Q: The target is an EthD family reductase from a Chloroflexota bacterium: MPPWDVACYNCGRWRQRRQAWHCNCSDKLTGGRRMVKEMVLVKRKPGLSREEFIRQYEEVMAPLMLKHCPGIKKYARNYVRTKLMAPPGMEELEFDCITEVWYESKEAFKAFAEFAMSDQGKVIFDTEETFMDTSKTIAVLMEEKVT

The starting nanobody, numbered sequentially along its chain, is: QVQLQESGGGLVQAGGSLTLSCAVSGLTSEIELTGWFRQAPGKEREFVAAIDGIFDSTYYTDSVKGRFTISRDNAKNTVFLQMNSLKPEDTAVYYCAASRNIGGSRAFLRNFYDYWGQGTQVTVSS

Folding the sequences together gives this model.
Amino acid sequence: MPPWDVACYNCGRWRQRRQAWHCNCSDKLTGGRRMVKEMVLVKRKPGLSREEFIRQYEEVMAPLMLKHCPGIKKYARNYVRTKLMAPPGMEELEFDCITEVWYESKEAFKAFAEFAMSDQGKVIFDTEETFMDTSKTIAVLMEEKVT
Amino acid sequence: QVQLQESGGGLVQAGGSLTLSCAVSGLTSEIELTGWFRQAPGKEREFVAAIDGIFDSTYYTDSVKGRFTISRDNAKNTVFLQMNSLKPEDTAVYYCAASRNIGGSRAFLRNFYDYWGQGTQVTVSS
Repeated sequence: MPPWDVACYNCGRWRQRRQAWHCNCSDKLTGGRRMVKEMVLVKRKPGLSREEFIRQYEEVMAPLMLKHCPGIKKYARNYVRTKLMAPPGMEELEFDCITEVWYESKEAFKAFAEFAMSDQGKVIFDTEETFMDTSKTIAVLMEEKVT
Repeated sequence: QVQLQESGGGLVQAGGSLTLSCAVSGLTSEIELTGWFRQAPGKEREFVAAIDGIFDSTYYTDSVKGRFTISRDNAKNTVFLQMNSLKPEDTAVYYCAASRNIGGSRAFLRNFYDYWGQGTQVTVSS
């Protein structure tokens, strides 16, 4: 098994076949199967100011996520600044932040999901309840296409 | 509309094994997560295990890890809970539950699940 400090950072999967290691690397055209991207639309808890919401996300939630999910390769909290356009009847956004999480693999996503469902992972839920309107939280897995 | 039918409950000695089944019918294409909860007398209904339909990821509460295994037969829309090394503390009514969402940090909450079975009794004698 090759050492991780010299491994291909484009893939996290190695298989030993015969006398050789196989790097299960993905390129831009097939990269979606290696990494898992989640997007979460987050509405701040009613009564919380924008500044308090950002502070809680950055100072409490983000460190907590990084502590308990070592398989995160990128973690972006995109706080809405200015609404450019919305159709009539949709003037109120149902989110204040679009959060992006890139997990290094399907296995990394699964490991975190298992942690979050465990007794030990109740801290994730309890923390979300302090600053998010969890009744409006939407999470999706993405099939990302880039040019 | 989704319907859930549990089976496989019963009486078993401590250290024994039991398999629960949950047949899922109706608009099953909308279901992303299926799982099991249990309720012992005088206690709140608690999460046991779940399996999602996207990665076949399995999730377990800490008290059952290593002893219980959840699995799915996609061809028959049936979810199984294999319970090994049963303890008297596992005695409860076991409920199958299903959700349109795969859950993240919320899958342990009963209010996350849209559909419920009627329950099956599991009794573990010492």

A: All structures and binding effects discussed here are computed predictions, not measurements.

Q: Does the I54N+S57P candidate gain or lose affinity?

A: It is predicted to lose affinity. In the binder's CDR2, Ile54 rests against target Leu141 and Ser57 against target Lys110. No reliable pose emerges afterward, so lost hydrophobic contact and proline's backbone constraint are only possible causes.

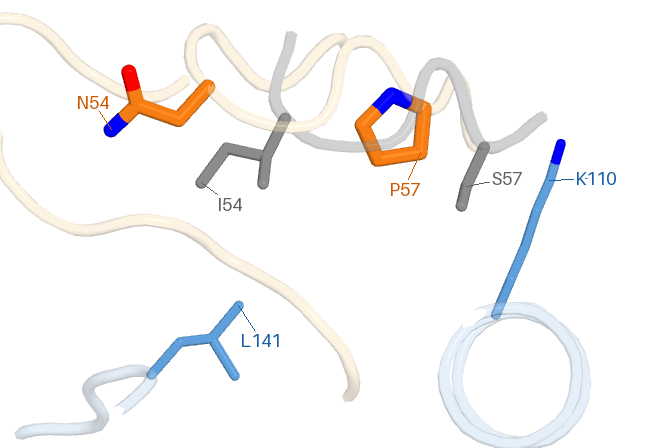
I54N+S57P near target Lys110 and Leu141, with old side chains gray, new ones orange and target residues blue. Throughout, dashed lines are the polar contacts of just the one model drawn; only those that persist from model to model count as bonds in the text.

Q: Would Y59N be worth keeping?

A: No, predicted binding declines. Binder Tyr59 in CDR2 covers target Ala113, Glu114 and Met117. The asparagine version cannot be placed with confidence, suggesting that this particular design relies on the ring.

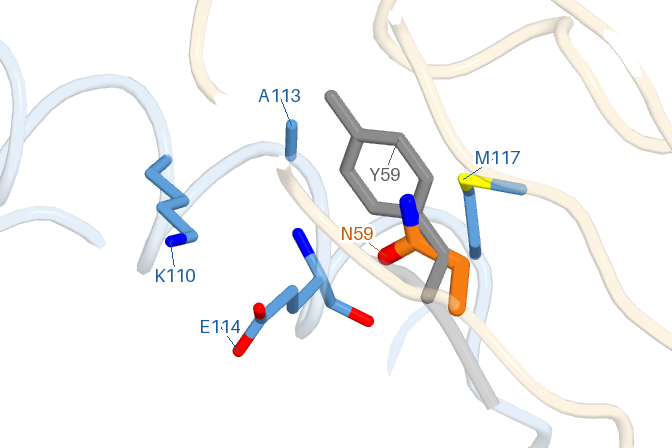
Y59N near target Ala113, Glu114 and Met117.

Q: Does S105R+N111R weaken or strengthen the grip?

A: It strengthens the predicted grip, becoming the best design so far. In CDR3, binder Ser105 touches target Ile124 and hydrogen-bonds to Glu128. Arg105 instead lies along target Phe112, Ala113, Ala116 and Phe125 and forms a salt bridge with Glu128. Its long stem and charged tip seem suited to a hydrophobic patch beside an acid. Binder Arg111 only grazes target Thr134, though neither change is tested alone.

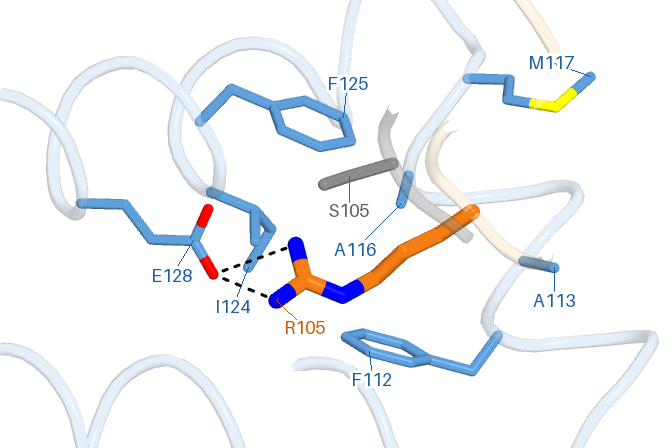
S105R, with the old binder overlaid on the new pose, near target Phe112, Ala116 and Glu128.

Q: Does F55R+R105F+R111M gain or lose affinity?

A: Predicted affinity drops sharply, with no dependable pose. Binder Phe55 in CDR2 sits against target Val36, Lys106, Phe109 and Leu141, a largely hydrophobic spot for a charge to enter. Phenylalanine at 105 also cannot pair with target Glu128. Either could contribute.

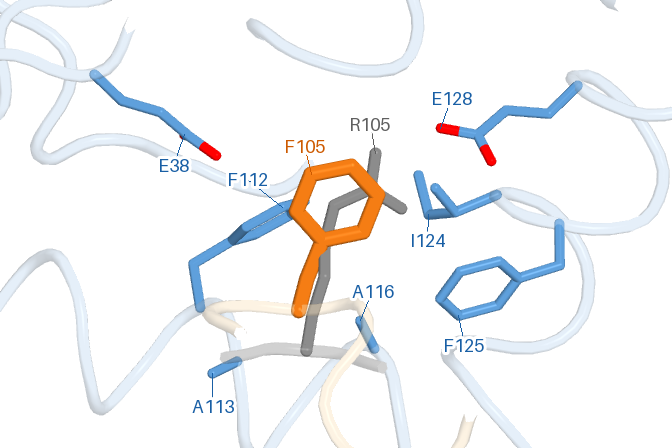
R105F near target Phe112, Phe125 and Glu128.

Q: Is R106K worth adopting?

A: No, modelled binding declines. Lysine at this CDR3 position keeps the salt bridge to target Glu128 but loses arginine's contact with target Phe125. Despite gains elsewhere, including a bridge from binder Arg105 to target Glu38, charge alone seems insufficient here.

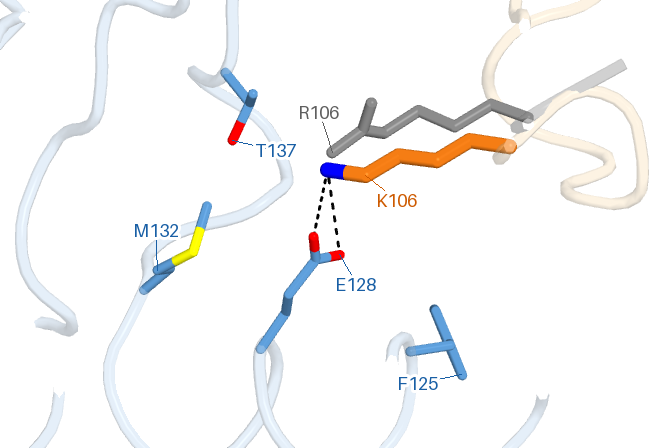
R106K near target Phe125 and Glu128.

Q: What does R105H+F108V do to the grip?

A: It weakens the predicted grip. Binder His105 keeps arginine's hydrophobic neighbors but trades the salt bridge with target Glu128 for a hydrogen bond. Binder Val108 still reaches target Met117 and Phe125, with less surface to offer than phenylalanine. Both CDR3 changes may cost something.

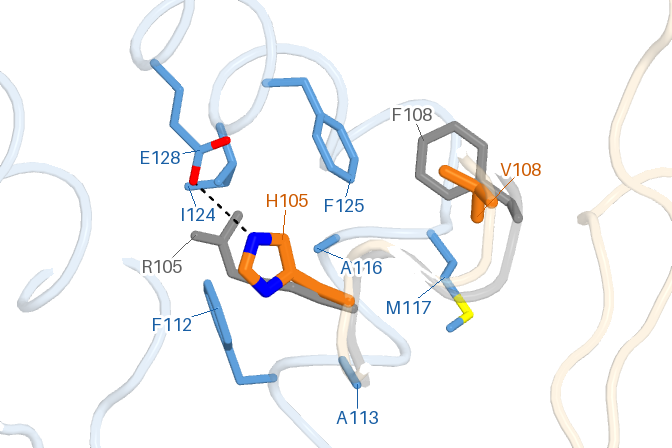
R105H+F108V near target Met117, Phe125 and Glu128.

Q: Does affinity rise or fall with G104L+F108Y+R111N?

A: It falls in the prediction. Binder Leu104 presses on target Phe109, which glycine only skims, but Tyr108 loses target Phe125 and Asn111 has no lasting contact. Binder Arg105 also leaves target Ala113 and Phe125, so added bulk may unsettle CDR3.

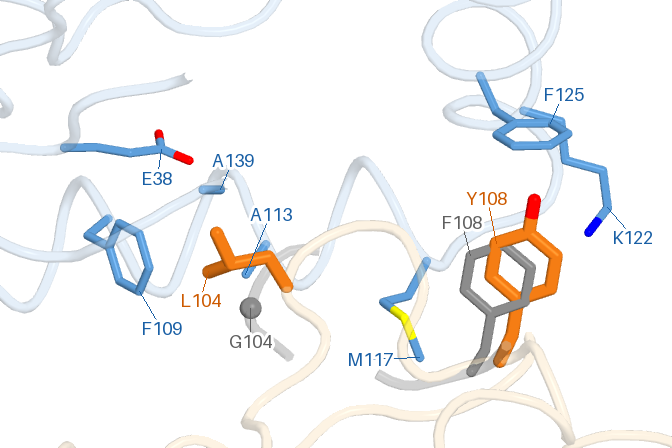
G104L+F108Y near target Phe109, Met117 and Phe125.

Q: Would N101Y+F108Y+R111N be worth keeping?

A: No, predicted binding declines steeply. Binder Asn101 in CDR3 has no persistent target contact to lose, while the other changes again replace Phe108 and Arg111. Without a trustworthy pose, the contacts cannot explain the larger drop.

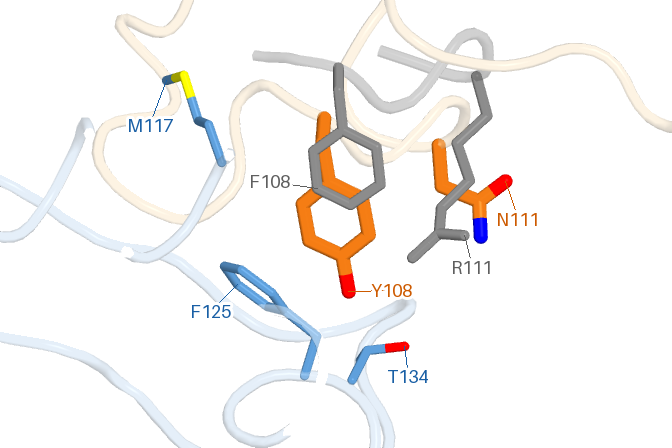
F108Y+R111N near target Met117, Phe125 and Thr134.

Q: Does S57Y+T58Q weaken or strengthen the grip?

A: Neither; the predicted grip is essentially unchanged, and the pair is left behind. Binder Tyr57 keeps serine's contact with target Lys110 and adds packing and a backbone hydrogen bond at target Lys106. Binder Gln58, like threonine, only brushes target Lys110 and Glu114. The extra contacts bring no evident benefit.

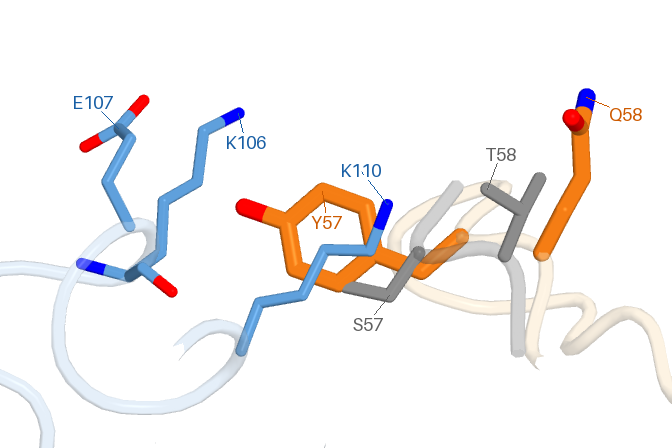
S57Y+T58Q near target Lys106 and Lys110.

Q: Does Y59F+R105L gain or lose affinity?

A: It loses predicted affinity and has no credible pose. Binder position 59, beside target Ala113 and Met117, gives up only a hydroxyl, whereas position 105 gives up the charge that pairs with target Glu128. The latter is a plausible but unisolated cause.

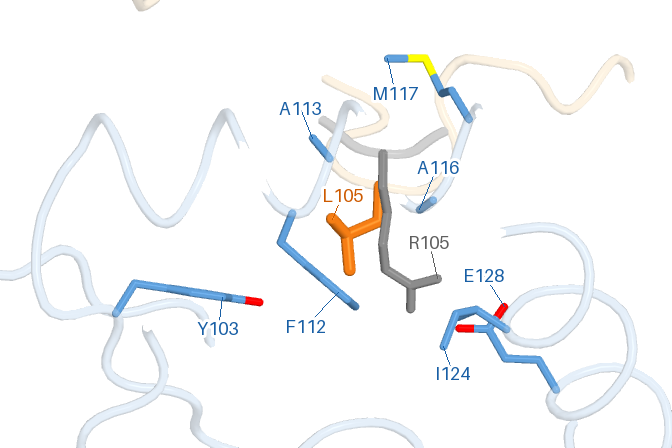
R105L near target Phe112, Ala116 and Glu128.

Q: Is I54Y+F55Y+R110P worth adopting?

A: Yes, predicted binding improves, making this the best design so far. Binder Ile54 has by now drifted from the target, and Tyr54 restores contact with target Leu141. Binder Tyr55 keeps target Lys106, Phe109 and Leu141 but loses Val36. Binder position 110 makes no sustained contact before or after. Broader aromatic cover or a stiffer CDR3 could account for the gain.

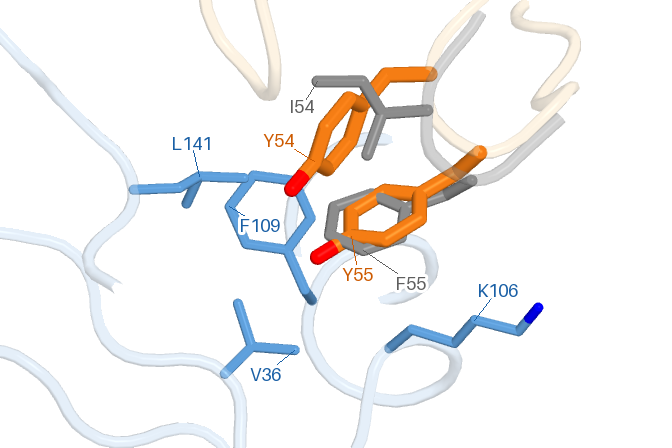
I54Y+F55Y near target Val36, Phe109 and Leu141.

Q: How does R105K+R111G affect the grip?

A: It greatly weakens the predicted grip. Binder Lys105 still pairs with target Glu128 but abandons Phe112, Ala113 and Ala116, while Gly111 loses arginine's light contact with target Phe125 and Thr134. Position 105 appears to need packing as well as charge, though glycine may also loosen the loop.

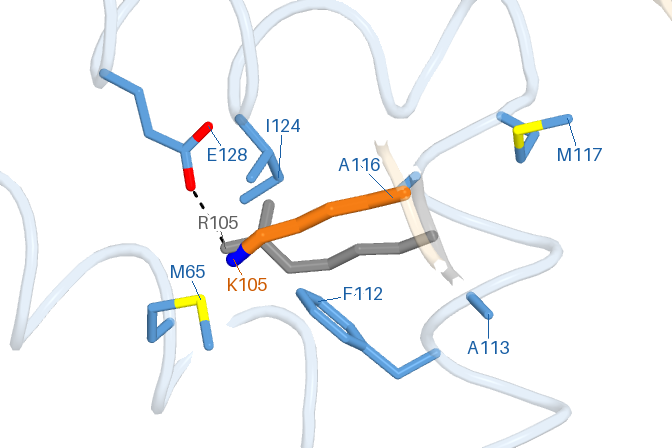
R105K near target Phe112, Ala116 and Glu128.

Q: Does Y59N gain or lose affinity in the present design?

A: It gains predicted affinity and becomes the best design so far. Binder Asn59 keeps target Met117 while releasing Ala113 and Glu114, and binder Tyr55 gains packing and a backbone hydrogen bond with target Lys110. The same change hurts the starting design, so perhaps the smaller residue lets CDR2 settle only once other contacts hold the binder in place.

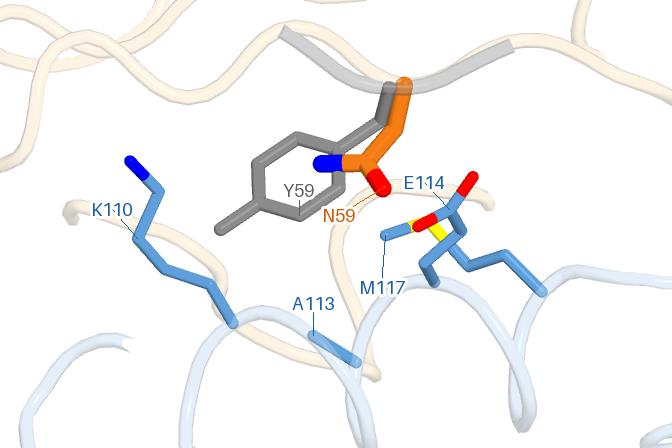
Y59N near target Lys110, Glu114 and Met117.

Q: Would Y54H+R111L be worth keeping?

A: No, computed binding declines sharply. Target Leu141 loses contact with both binder position 54 and Ile102 in CDR3. Binder Arg111 by now hydrogen-bonds to target Thr134, including its backbone, which leucine's side chain cannot do; it rests on target Ser135 instead. Both losses probably matter.

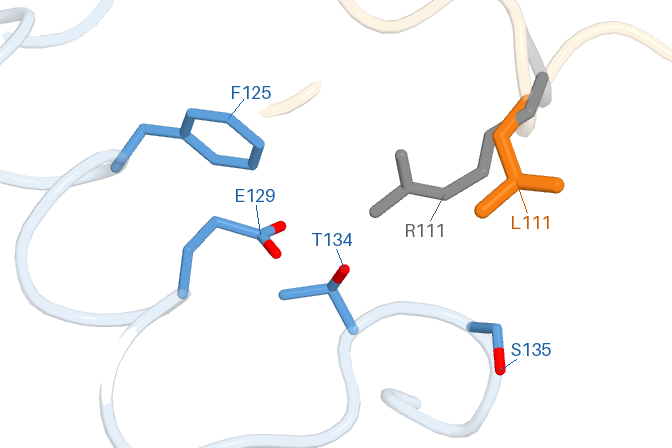
R111L near target Glu129, Thr134 and Ser135.

Q: Does D52E+D56E weaken or strengthen the grip?

A: It strengthens the predicted grip and is carried forward as the best design so far. Neither CDR2 aspartate holds the target steadily. Binder Glu52 is similarly detached and Glu56 just skims target Lys110, so direct contacts do not explain the gain.

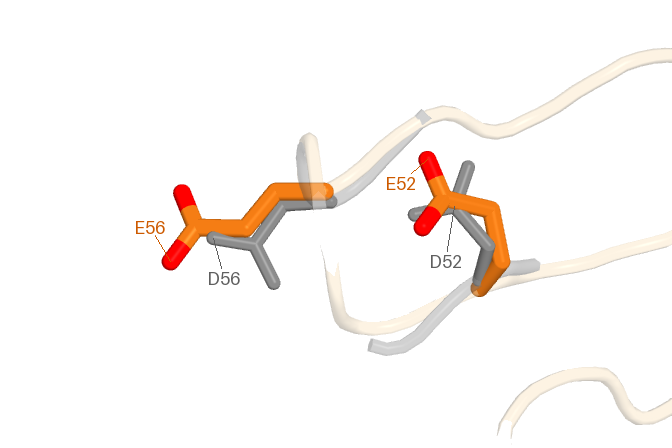
D52E+D56E, with no target residue close enough to be drawn.

Q: Does affinity rise or fall with S57V+R106Y+R111Q?

A: It falls steeply in the prediction, and the binder shifts position. Binder Tyr106 meets target Phe125 and Ala139 but forfeits arginine's salt bridges to Glu38 and Glu128. Binder Gln111 loses the bridge to target Glu129 and the hydrogen bond to Thr134. Binder Val57 leans on target Lys110 as Tyr55 leaves it. Hydrophobic contact seems a poor substitute for those charge pairs.

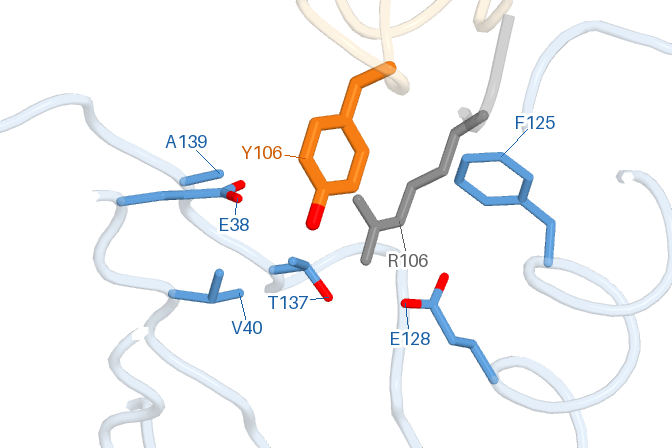
R106Y near target Glu38, Phe125 and Glu128.

Q: Is S57Y+I102R+R105N worth adopting?

A: No, predicted binding is much poorer, with no convincing pose. Binder Ile102 lies against target Leu141, an awkward neighbor for a charge, and asparagine at 105 lacks arginine's reach and charge for target Glu128. These are likelier causes than S57Y, which appears earlier in a neutral pair.

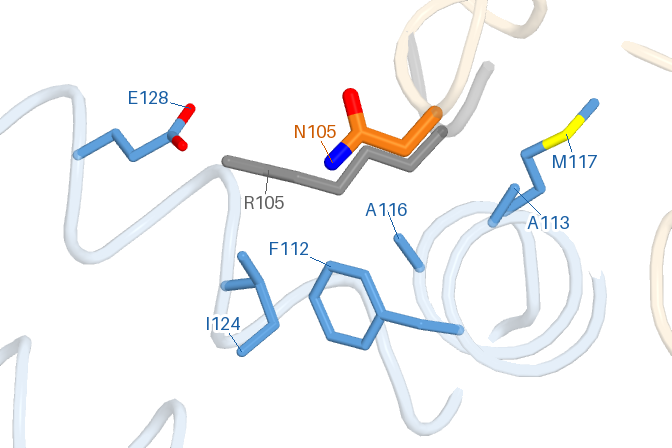
R105N near target Phe112, Ala116 and Glu128.

Q: What does Y55D+G104V do to the grip?

A: It greatly weakens the predicted grip. Binder Asp55 forms a salt bridge with target Lys110 but surrenders the ring's contacts with Val36, Lys106, Phe109 and Leu141. Binder Val104 presses on target Phe109, while Tyr54 and Ile102 leave target Leu141 and Arg105 swaps target Glu128 for Glu38. The new charge pairs apparently cannot replace the hydrophobic cluster.

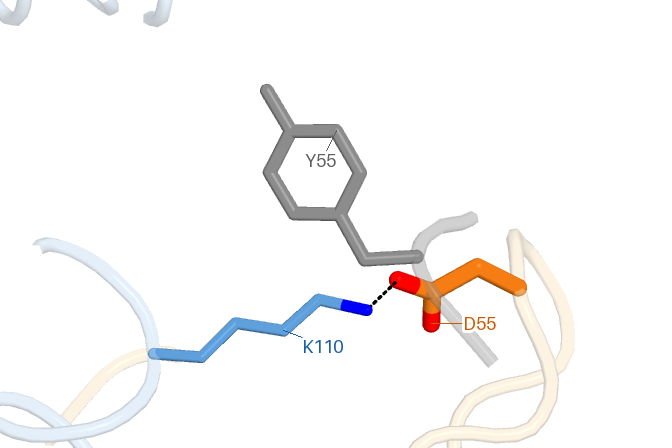
Y55D, with the old binder overlaid on the new pose, near target Lys110.

Q: Which design is best overall?

A: The one carrying D52E+I54Y+F55Y+D56E+Y59N+S105R+R110P+N111R, predicted to bind far better than the start, with a confidently modelled interface: QVQLQESGGGLVQAGGSLTLSCAVSGLTSEIELTGWFRQAPGKEREFVAAIEGYYESTNYTDSVKGRFTISRDNAKNTVFLQMNSLKPEDTAVYYCAASRNIGGRRAFLPRFYDYWGQGTQVTVSS

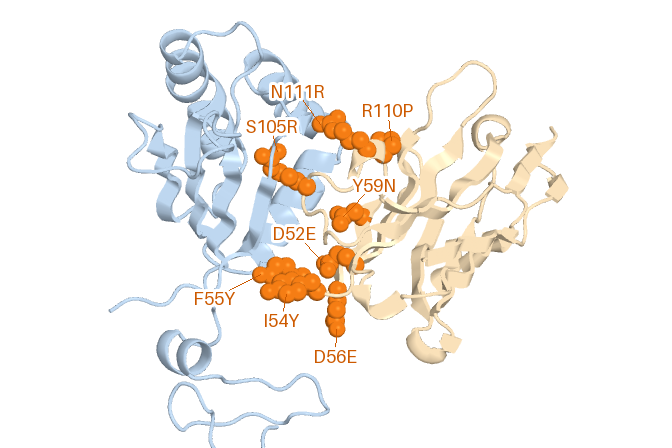
The final complex, with the target pale blue, the binder pale orange and side chains differing from the start as orange spheres.

Q: What does this target want from a binder?

A: The predictions favor arginines in CDR3 facing the target's acids. Binder Arg105 pairs with target Glu128 while lying along Phe112, Ala113 and Ala116. Binder Arg106 bridges target Glu38 and Glu128, and binder Arg111 engages target Glu129 and Thr134.

They also favor hydrophobic cover. Binder Tyr55 supplies a ring against target Val36, Phe109 and Leu141, with Tyr54 and Ile102 joining it at Leu141. Binder Phe108 and Leu109 cover target Phe125, while binder Phe47, Ala107 and Phe108 surround target Met117. Asparagine at binder position 59 helps in the later design but hurts at the start.

The predictions disfavor replacing those arginines, even with lysine at 105 or 106, putting a charge at 55 or 102, enlarging Gly104 or altering Phe108. Of these, only R106K is tested alone, so the rest are inferences from combined changes.